The binder covered a mostly helical surface of an HTH_XRE domain containing protein from an uncultured Caudovirales phage, where charged side chains bordered leucines and tyrosines.

Target sequence: MRLSNAVGDTIRLLRTDRSLTLREVSERSKVSLGHLSEIEMGKKNASNEVLEAIAVGLDLSTTELIGEVHDYLKIYDYLKEN

Starting antibody Fv: VH: QVQLQQSGAELAKPGASVNLSCKASGYDFDDQAMHWVKQRPGQGLEWIGYILAFRDIISYNQQFKDKATLTADKSSSTAYMQLSRLTYEDSSVYYCARARGFTPSGSGYLDVWGTGTTVTVSS VL: DVLMTQIPLSLPVSLGDQASISCRSSQNLVDSNGNNRLEWYLQKPGQSPKLLIYKASNRASGVPDRFSGSGSGTDFTLKISRVEAEDLGVYYCFQSLELPATFGSGTKLEIK

This is the structural model for those sequences.
Amino acid sequence: MRLSNAVGDTIRLLRTDRSLTLREVSERSKVSLGHLSEIEMGKKNASNEVLEAIAVGLDLSTTELIGEVHDYLKIYDYLKEN
Amino acid sequence: QVQLQQSGAELAKPGASVNLSCKASGYDFDDQAMHWVKQRPGQGLEWIGYILAFRDIISYNQQFKDKATLTADKSSSTAYMQLSRLTYEDSSVYYCARARGFTPSGSGYLDVWGTGTTVTVSS
Amino acid sequence: DVLMTQIPLSLPVSLGDQASISCRSSQNLVDSNGNNRLEWYLQKPGQSPKLLIYKASNRASGVPDRFSGSGSGTDFTLKISRVEAEDLGVYYCFQSLELPATFGSGTKLEIK
Repeated sequence: MRLSNAVGDTIRLLRTDRSLTLREVSERSKVSLGHLSEIEMGKKNASNEVLEAIAVGLDLSTTELIGEVHDYLKIYDYLKEN
Repeated sequence: QVQLQQSGAELAKPGASVNLSCKASGYDFDDQAMHWVKQRPGQGLEWIGYILAFRDIISYNQQFKDKATLTADKSSSTAYMQLSRLTYEDSSVYYCARARGFTPSGSGYLDVWGTGTTVTVSS
Repeated sequence: DVLMTQIPLSLPVSLGDQASISCRSSQNLVDSNGNNRLEWYLQKPGQSPKLLIYKASNRASGVPDRFSGSGSGTDFTLKISRVEAEDLGVYYCFQSLELPATFGSGTKLEIK
């Protein structure tokens, strides 16, 4: 799985787990709705500053967001081997 | 409100197959894992597996890999479990449960449960 | 597989007593963010299981504050400060860190 897809998938899953819309995260993070949408779809790489802003919008630290991305990638690694 | 509506009781003969359904409403079905849990009469809970429809991520307890097949229909927000080659040991209540707090295992905490579907295997 | 050991298997109490249920995992349940991926469920007679505690110590919505979860790593405890009749049933711990996810064998809380 490409890293940009894993990051986008993780952001989408964290957002929907919190019952937040794209617009709500966009407002909290100050990342435009279109940019956030493209990041979630894996069409754009988020800069470090943008990732930090998205983490704030999800009520997470940057460390916590990266931990969730790591955990999501582990699922794919596990399923490939089993 | 989040609801999980499970299909009705099944009566089947040994060797047959049954299909159980779990219709979800009130949340983003594709993005939250659906778990399946077995409970034999008077016994504890056994984890069968989960499905996350968003990426067709499916995990089975190895104990159930040749017994259960998990699928999901995104358009109807319905998760399915087929139980095959039924034996008397498959007679149980089967629960579906929605997970929150996605994790590396794909499991999370099961905050909403269906009411269960009783499967009875008898000759 | 992660083995989940619950003690005791049966816990007779009088109403108003404190109850304590232990769960031990065969592996560390801490995820990459420092969360203990351990849950507690209650199954009342004739009902589906209900979530009580998630991530070892967080009460689920609508769960009374007389329920508390504690512990870390491999050793976890559920406490009920004052048992009420509605608390009777079977309590299960559940680990959600490693595949396959696994339940403990259950602890039946009952009136003596």

All structures and binding effects described here were computational predictions, not measurements. Numbering ran sequentially along each chain; binder residues are marked VH or VL, and unmarked residues belong to the target. Each trial was built on and compared with the baseline, the best design so far.

## Trial 1

With VH p.Gly101Asn and VL p.Asp31Val, predicted binding was weaker. In CDR-H3, VH Asn101 kept glycine's backbone hydrogen bond to Asp17. In CDR-L1, valine removed a negative charge near Asp71, but neighboring hydrogen bonds from VL Ser32 to Asp71 and VL Asn33 to Glu68 disappeared. Those losses may have outweighed the reduced repulsion.

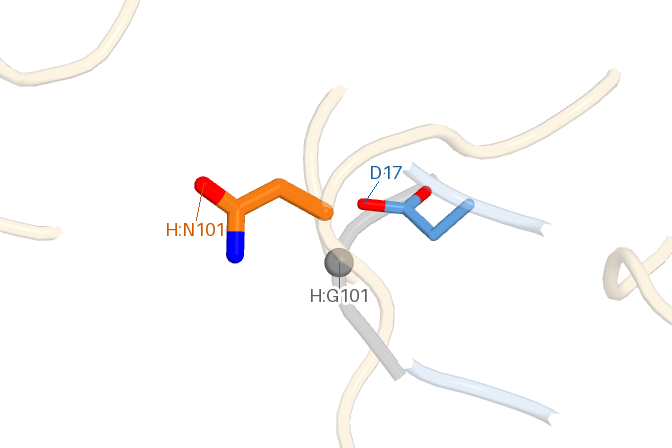
VH p.Gly101Asn beside Asp17, with the old side chain gray, the new one orange and target residues blue. Dashes in these pictures mark polar contacts in a single prediction; the text follows the consensus of the predictions, so the two can differ.

## Trial 2

VH p.Ile57Val and VH p.Gly101Asn were predicted to diminish binding greatly. Isoleucine in CDR-H2 had rested against Tyr76, whereas the shorter valine only grazed Ile75 and Leu79. VH Asn101 again preserved the bond to Asp17, so lost hydrophobic contact was a plausible cause.

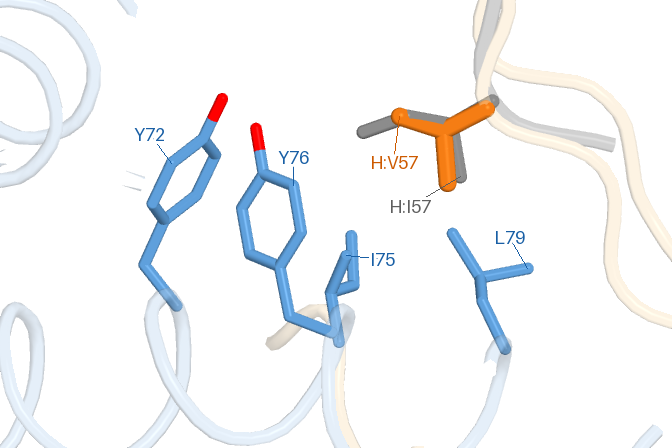
VH p.Ile57Val with Tyr72, Ile75, Tyr76 and Leu79.

## Trial 3

The pair VH p.Asp31Asn and VH p.Thr103Ser was predicted to be tolerated, with binding about unchanged. In CDR-H1, asparagine replaced the salt bridge to Arg12 with a hydrogen bond and still touched Thr16, though it lost the hydrogen bond there and the Leu13 contact. Neither residue at VH 103 made steady contact. The salt bridge appeared dispensable, but the starting design remained the baseline.

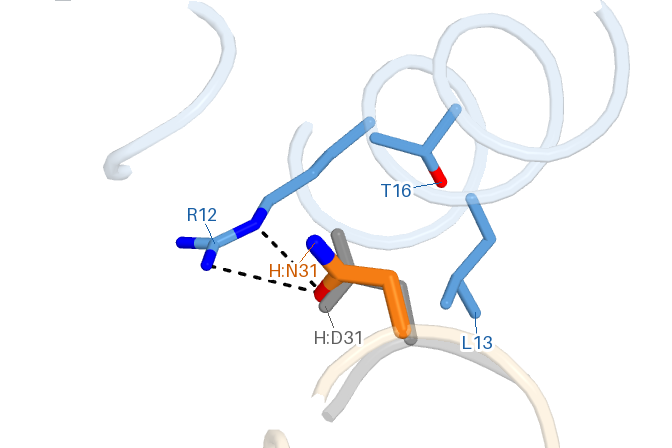
VH p.Asp31Asn with Arg12, Leu13 and Thr16.

## Trial 4

VH p.Asp31Glu with VH p.Phe54Leu was predicted to be highly damaging. The original residues had together covered Asp9, Arg12, Leu13 and Thr16. Lengthening the acid and removing the CDR-H2 ring may have spoiled that fit, but the variant could not be placed reliably, so its contacts were unknown.

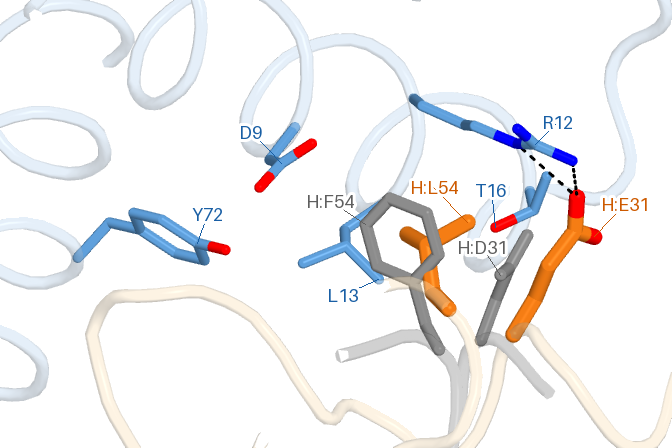
VH p.Asp31Glu and VH p.Phe54Leu with Asp9, Arg12, Leu13 and Thr16.

## Trial 5

After VH p.Arg55Asp and VH p.Pro104Asp, predicted binding was far weaker. The arginine had formed a salt bridge with Asp9, and the proline had lain against Asp71. No reliable arrangement emerged, although placing acids near two target acids would be expected to cause repulsion.

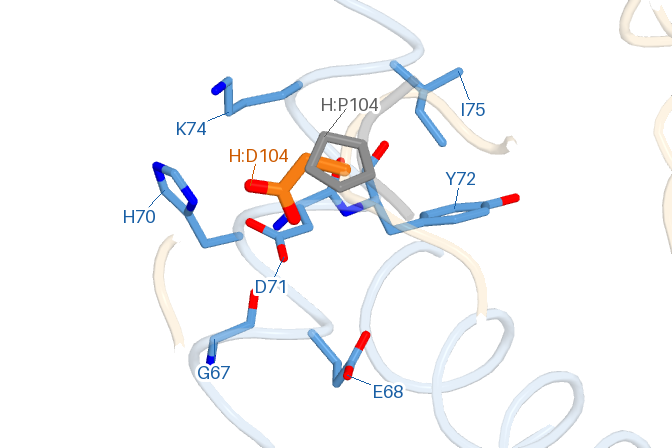
VH p.Pro104Asp, with the variant laid onto the earlier design's pose, near Glu68, Asp71 and Tyr72.

## Trial 6

VH p.Phe54His and VL p.Arg37Thr were predicted to weaken binding sharply. Histidine hydrogen-bonded to Asp9 and stayed against Arg12 but lost phenylalanine's contact with Leu13. Threonine gave up a marginal CDR-L1 contact with Glu68. A polar ring was perhaps a poor replacement for hydrophobic cover over Leu13.

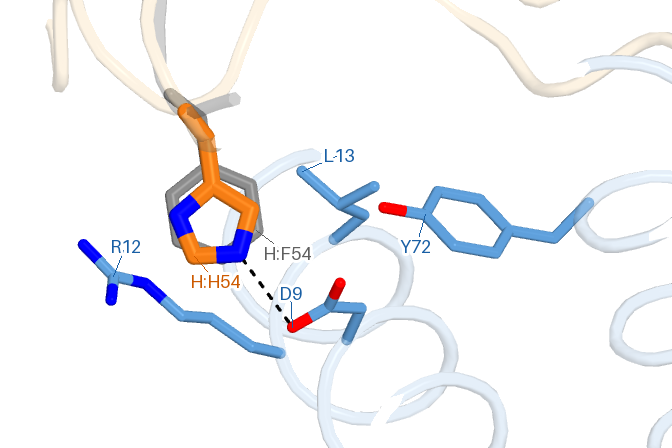
VH p.Phe54His with Asp9, Arg12, Leu13 and Tyr72.

## Trial 7

VH p.Leu52Ile and VH p.Ile57Phe were predicted to boost binding. VH 52 lost only a faint contact with Leu13, while VH Phe57 kept Tyr76 and added Tyr72 and Leu79. Wider coverage of this hydrophobic patch probably helped, though neither substitution was tested alone. Both entered the baseline.

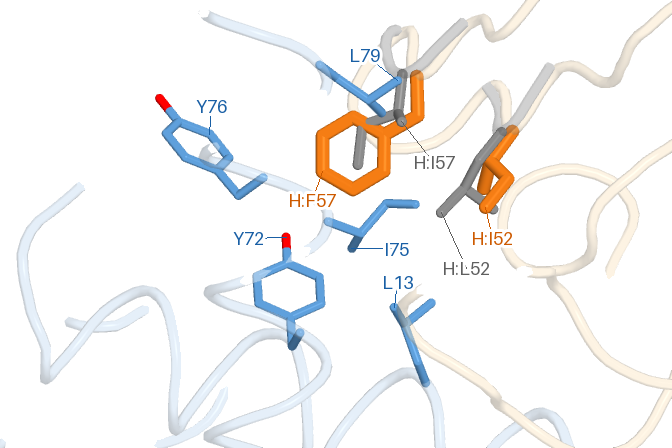
VH p.Ile57Phe and VH p.Leu52Ile with Leu13, Tyr72, Tyr76 and Leu79.

## Trial 8

For VH p.Phe54Gly with VH p.Phe102Leu, predicted binding was much weaker. Glycine left Asp9, Arg12 and Leu13 without their aromatic partner. VH Phe102 had nestled among Leu13, Leu14, Glu68 and Tyr72, whereas leucine merely brushed Leu14, Asp17 and Glu68. VH Arg55 came against Asp9 and Leu13 but also approached the like-charged Arg12, seemingly poor compensation for the missing rings.

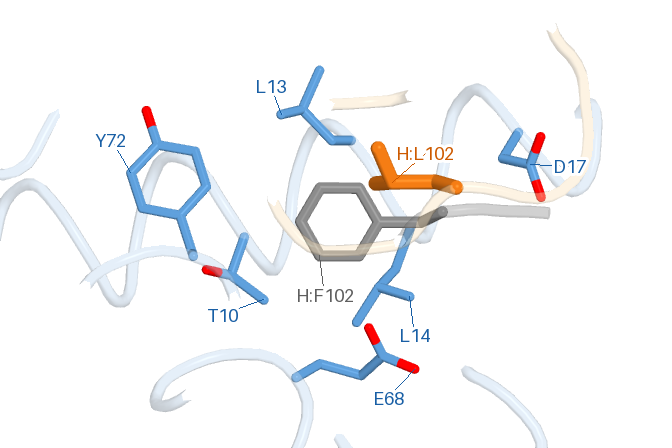
VH p.Phe102Leu with Leu13, Leu14, Asp17, Glu68 and Tyr72.

## Trial 9

Combining VH p.Phe54Trp and VH p.Pro104Asn was predicted to diminish binding severely. Tryptophan retained phenylalanine's partners. Proline had touched Asp71, Tyr72 and Ile75 in this baseline, while asparagine met Thr10 and Tyr72. A bulkier ring or a more flexible loop could have been responsible; the contacts did not settle it.

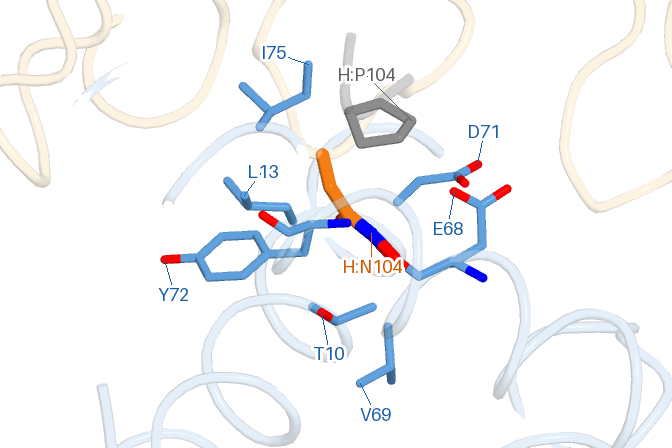
VH p.Pro104Asn with Thr10, Asp71, Tyr72 and Ile75.

## Trial 10

VH p.Phe57Gln and VL p.Ser32Lys were predicted to weaken binding. The polar glutamine kept Leu79 but lost Tyr72 and Tyr76. Lysine exchanged serine's hydrogen bond to Asp71 for a salt bridge and also bonded to His70. Those gains apparently failed to offset the uncovered tyrosines and the lost contacts of VL Asn33 with the Glu64 backbone and VL Leu99 with Tyr78.

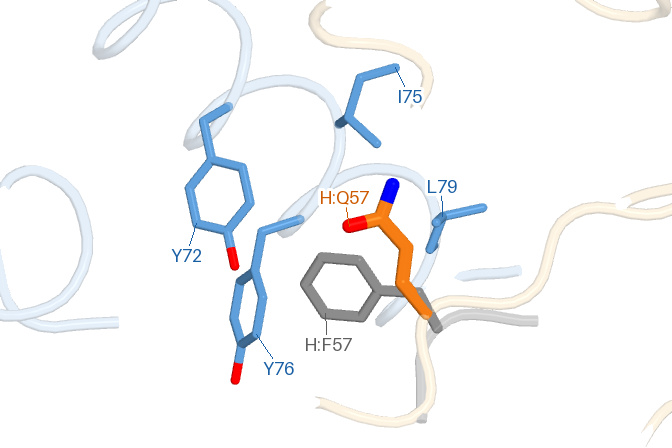
VH p.Phe57Gln with Tyr72, Ile75, Tyr76 and Leu79.

## Trial 11

Together, VH p.Ser59Asp and VH p.Arg100Tyr were predicted to be very damaging. Aspartate drew closer than serine to Tyr78 and Leu79, hydrogen-bonding to the former. Tyrosine lost arginine's hydrogen bond to the Asp17 backbone and scarcely reached that residue. Removing a positive charge beside an acid, or adding a negative one beside leucine, may have been costly.

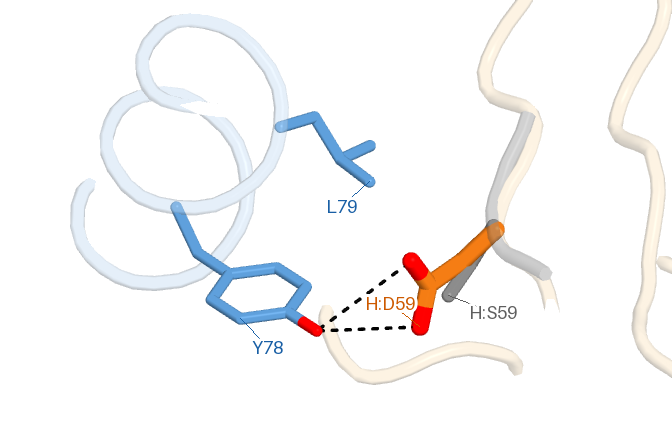
VH p.Ser59Asp with Tyr78 and Leu79.

## Trial 12

With VH p.Gln32Arg and VL p.Leu99Tyr, predicted binding was far weaker. Where glutamine had only skimmed Thr16 and Asp17, arginine hydrogen-bonded to Leu13 and Thr16 and formed a salt bridge with Asp17. VL Tyr99 in CDR-L3 kept the Tyr78 contact. VH Phe102 lost Leu14, but the contacts hardly explained so large a decline.

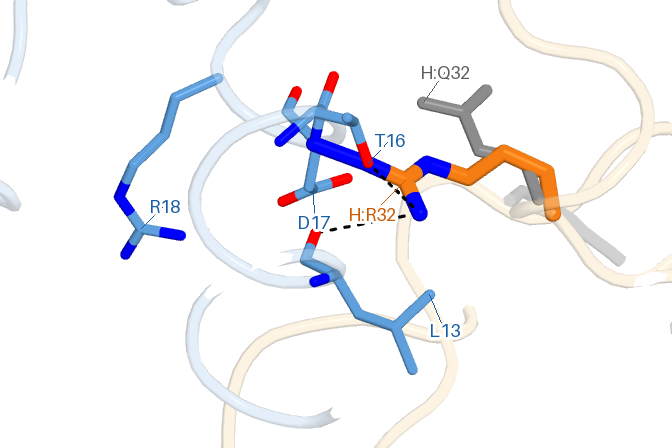
VH p.Gln32Arg with Leu13, Thr16, Asp17 and Arg18.

## Trial 13

VH p.Phe57Leu and VH p.Thr103Ser were predicted to strengthen binding. Leucine kept only Tyr76 of phenylalanine's partners, but VH Tyr50 now reached Leu79, and VH Arg55 met Tyr76 and formed a backbone hydrogen bond with Lys80. VH 103 still made no steady contact. The smaller side chain at VH 57 may have let CDR-H2 settle closer. Both substitutions joined the baseline.

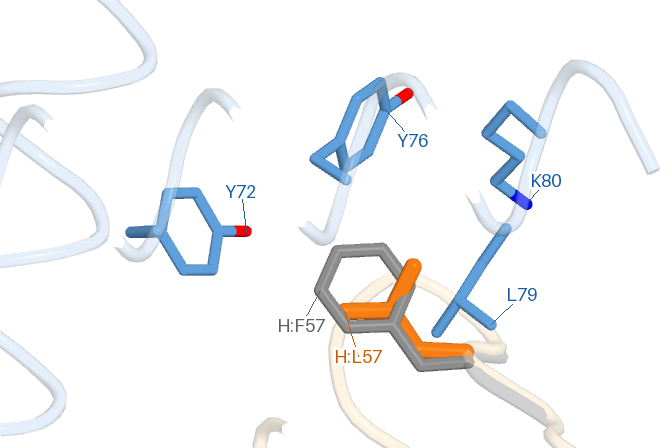
VH p.Phe57Leu with Tyr72, Tyr76, Leu79 and Lys80.

## Trial 14

VH p.Met34Ile with VH p.Leu57Ile was predicted to weaken binding considerably. VH 34 had no steady target contact in either form. VH Ile57 met Tyr72 instead of Tyr76, and VH Asp28, VH Tyr50 and VH Arg55 lost Thr16, Leu79 and Tyr76, respectively. Isoleucine had reached Tyr76 in the starting design, so the surrounding residues probably mattered alongside its branched shape.

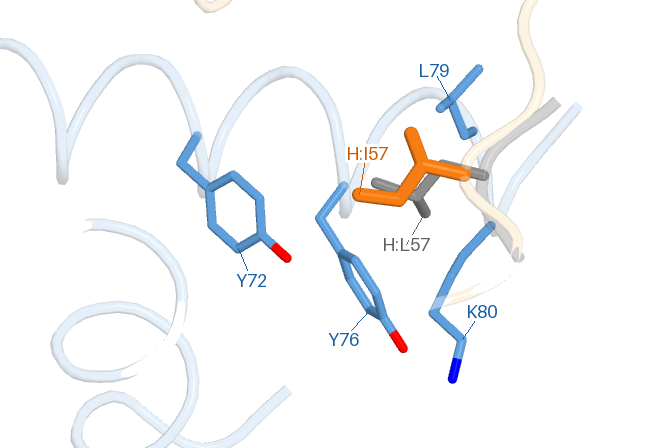
VH p.Leu57Ile with Tyr72, Tyr76, Leu79 and Lys80.

## Trial 15

For VH p.Gly101Phe and VH p.Pro104Lys, predicted binding was weaker. Phenylalanine touched Leu13 but gave up the backbone hydrogen bond to Asp17. Lysine lay against Asp71, as proline had, without forming a salt bridge. Contacts with Glu64, Glu68 and Lys80 were lost elsewhere, suggesting that glycine and proline had helped shape CDR-H3 and seat the binder.

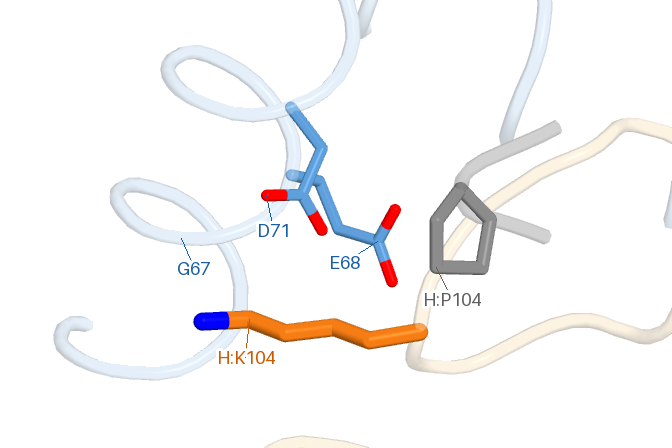
VH p.Pro104Lys, with the old binder laid onto the new pose, near Gly67, Glu68 and Asp71.

## Trial 16

VH p.Phe54Tyr and VH p.Ser105His were predicted to diminish binding markedly. Like histidine earlier, VH Tyr54 hydrogen-bonded to Asp9 but lost Leu13. VH His105 traded serine's slight contact with Ile75 for a hydrogen bond to Asp71, while VH Asp56 lost its backbone bond to Lys80. Again, new polar bonds seemed not to repay lost hydrophobic contact.

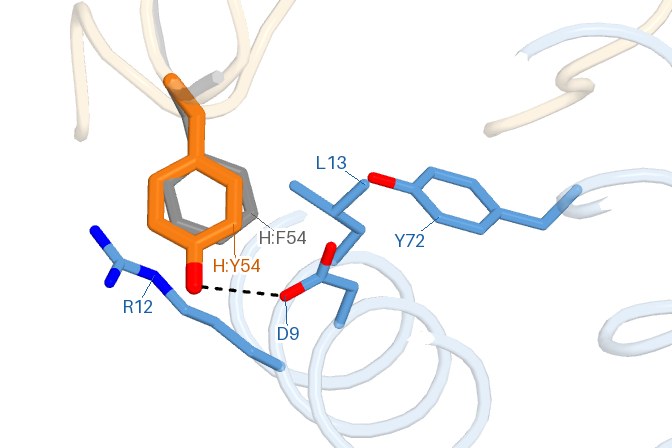
VH p.Phe54Tyr with Asp9, Arg12, Leu13 and Tyr72.

## Trial 17

The pair VH p.Phe102Tyr and VH p.Ser107Arg was predicted to be advantageous. Tyrosine left phenylalanine's pocket and only grazed Glu68. Arginine, replacing a serine without steady contacts, formed a salt bridge with Asp71 and lay along Ile75. VH Pro104 moved from Asp71 toward Thr10, VH Leu57 and VH Ser59 gained Leu79, and VL Leu99 lost Tyr78. Arginine's charge and long aliphatic stem plausibly suited this acidic and hydrophobic edge, though its effect was not isolated. Both substitutions were kept.

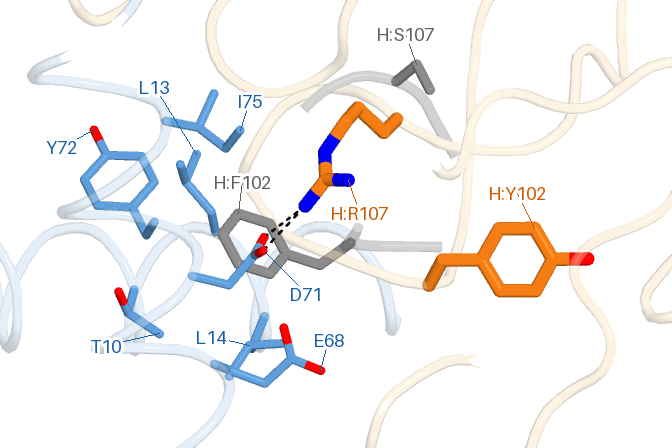
VH p.Phe102Tyr and VH p.Ser107Arg with Leu13, Leu14, Glu68, Asp71 and Ile75.

## The resulting design and its interface

The best design came from trial 17 and carried VH p.Leu52Ile, p.Ile57Leu, p.Phe102Tyr, p.Thr103Ser and p.Ser107Arg, with VL unchanged. Its predicted binding was far stronger than at the start, and its interface was modelled with confidence.

Final sequence: VH: QVQLQQSGAELAKPGASVNLSCKASGYDFDDQAMHWVKQRPGQGLEWIGYIIAFRDLISYNQQFKDKATLTADKSSSTAYMQLSRLTYEDSSVYYCARARGYSPSGRGYLDVWGTGTTVTVSS VL: DVLMTQIPLSLPVSLGDQASISCRSSQNLVDSNGNNRLEWYLQKPGQSPKLLIYKASNRASGVPDRFSGSGSGTDFTLKISRVEAEDLGVYYCFQSLELPATFGSGTKLEIK

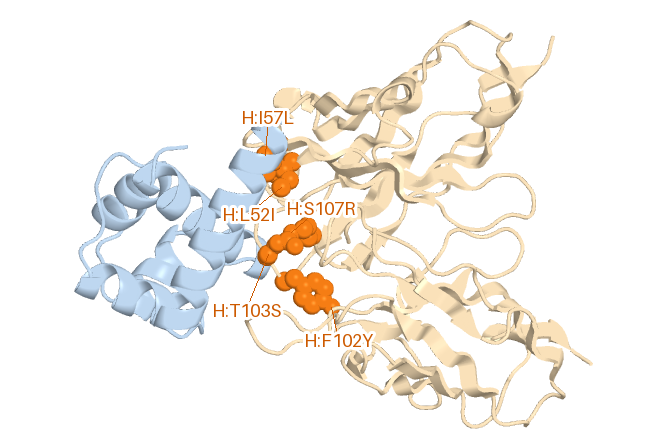
The final complex, with the target pale blue, the binder pale orange and side chains that differ from the start as orange spheres.

The predictions favored an interface carried mainly by VH, with hydrophobic contacts bordered by complementary charges. They preferred phenylalanine at VH 54 against Asp9, Arg12 and Leu13, and leucine at VH 57 against Tyr76 and Leu79, where phenylalanine also served. Arginines at VH 55, 100 and 107 matched Asp9, Asp17 and Asp71. In CDR-H3, glycine at VH 101 bonded to Asp17, and proline at VH 104 ended among Thr10, Leu13, Glu68 and Tyr72. VH 31 accepted aspartate or asparagine beside Arg12, and VL Asn33 supplied a hydrogen bond to Glu68.

Because substitutions came in pairs, individual preferences remained inferences. The predictions disfavored replacing VH Phe54, Gly101 or Pro104, putting short or polar side chains at VH 57, placing acids near Asp9 and Asp71, and gaining polar bonds at the expense of contact with Leu13 or Tyr76.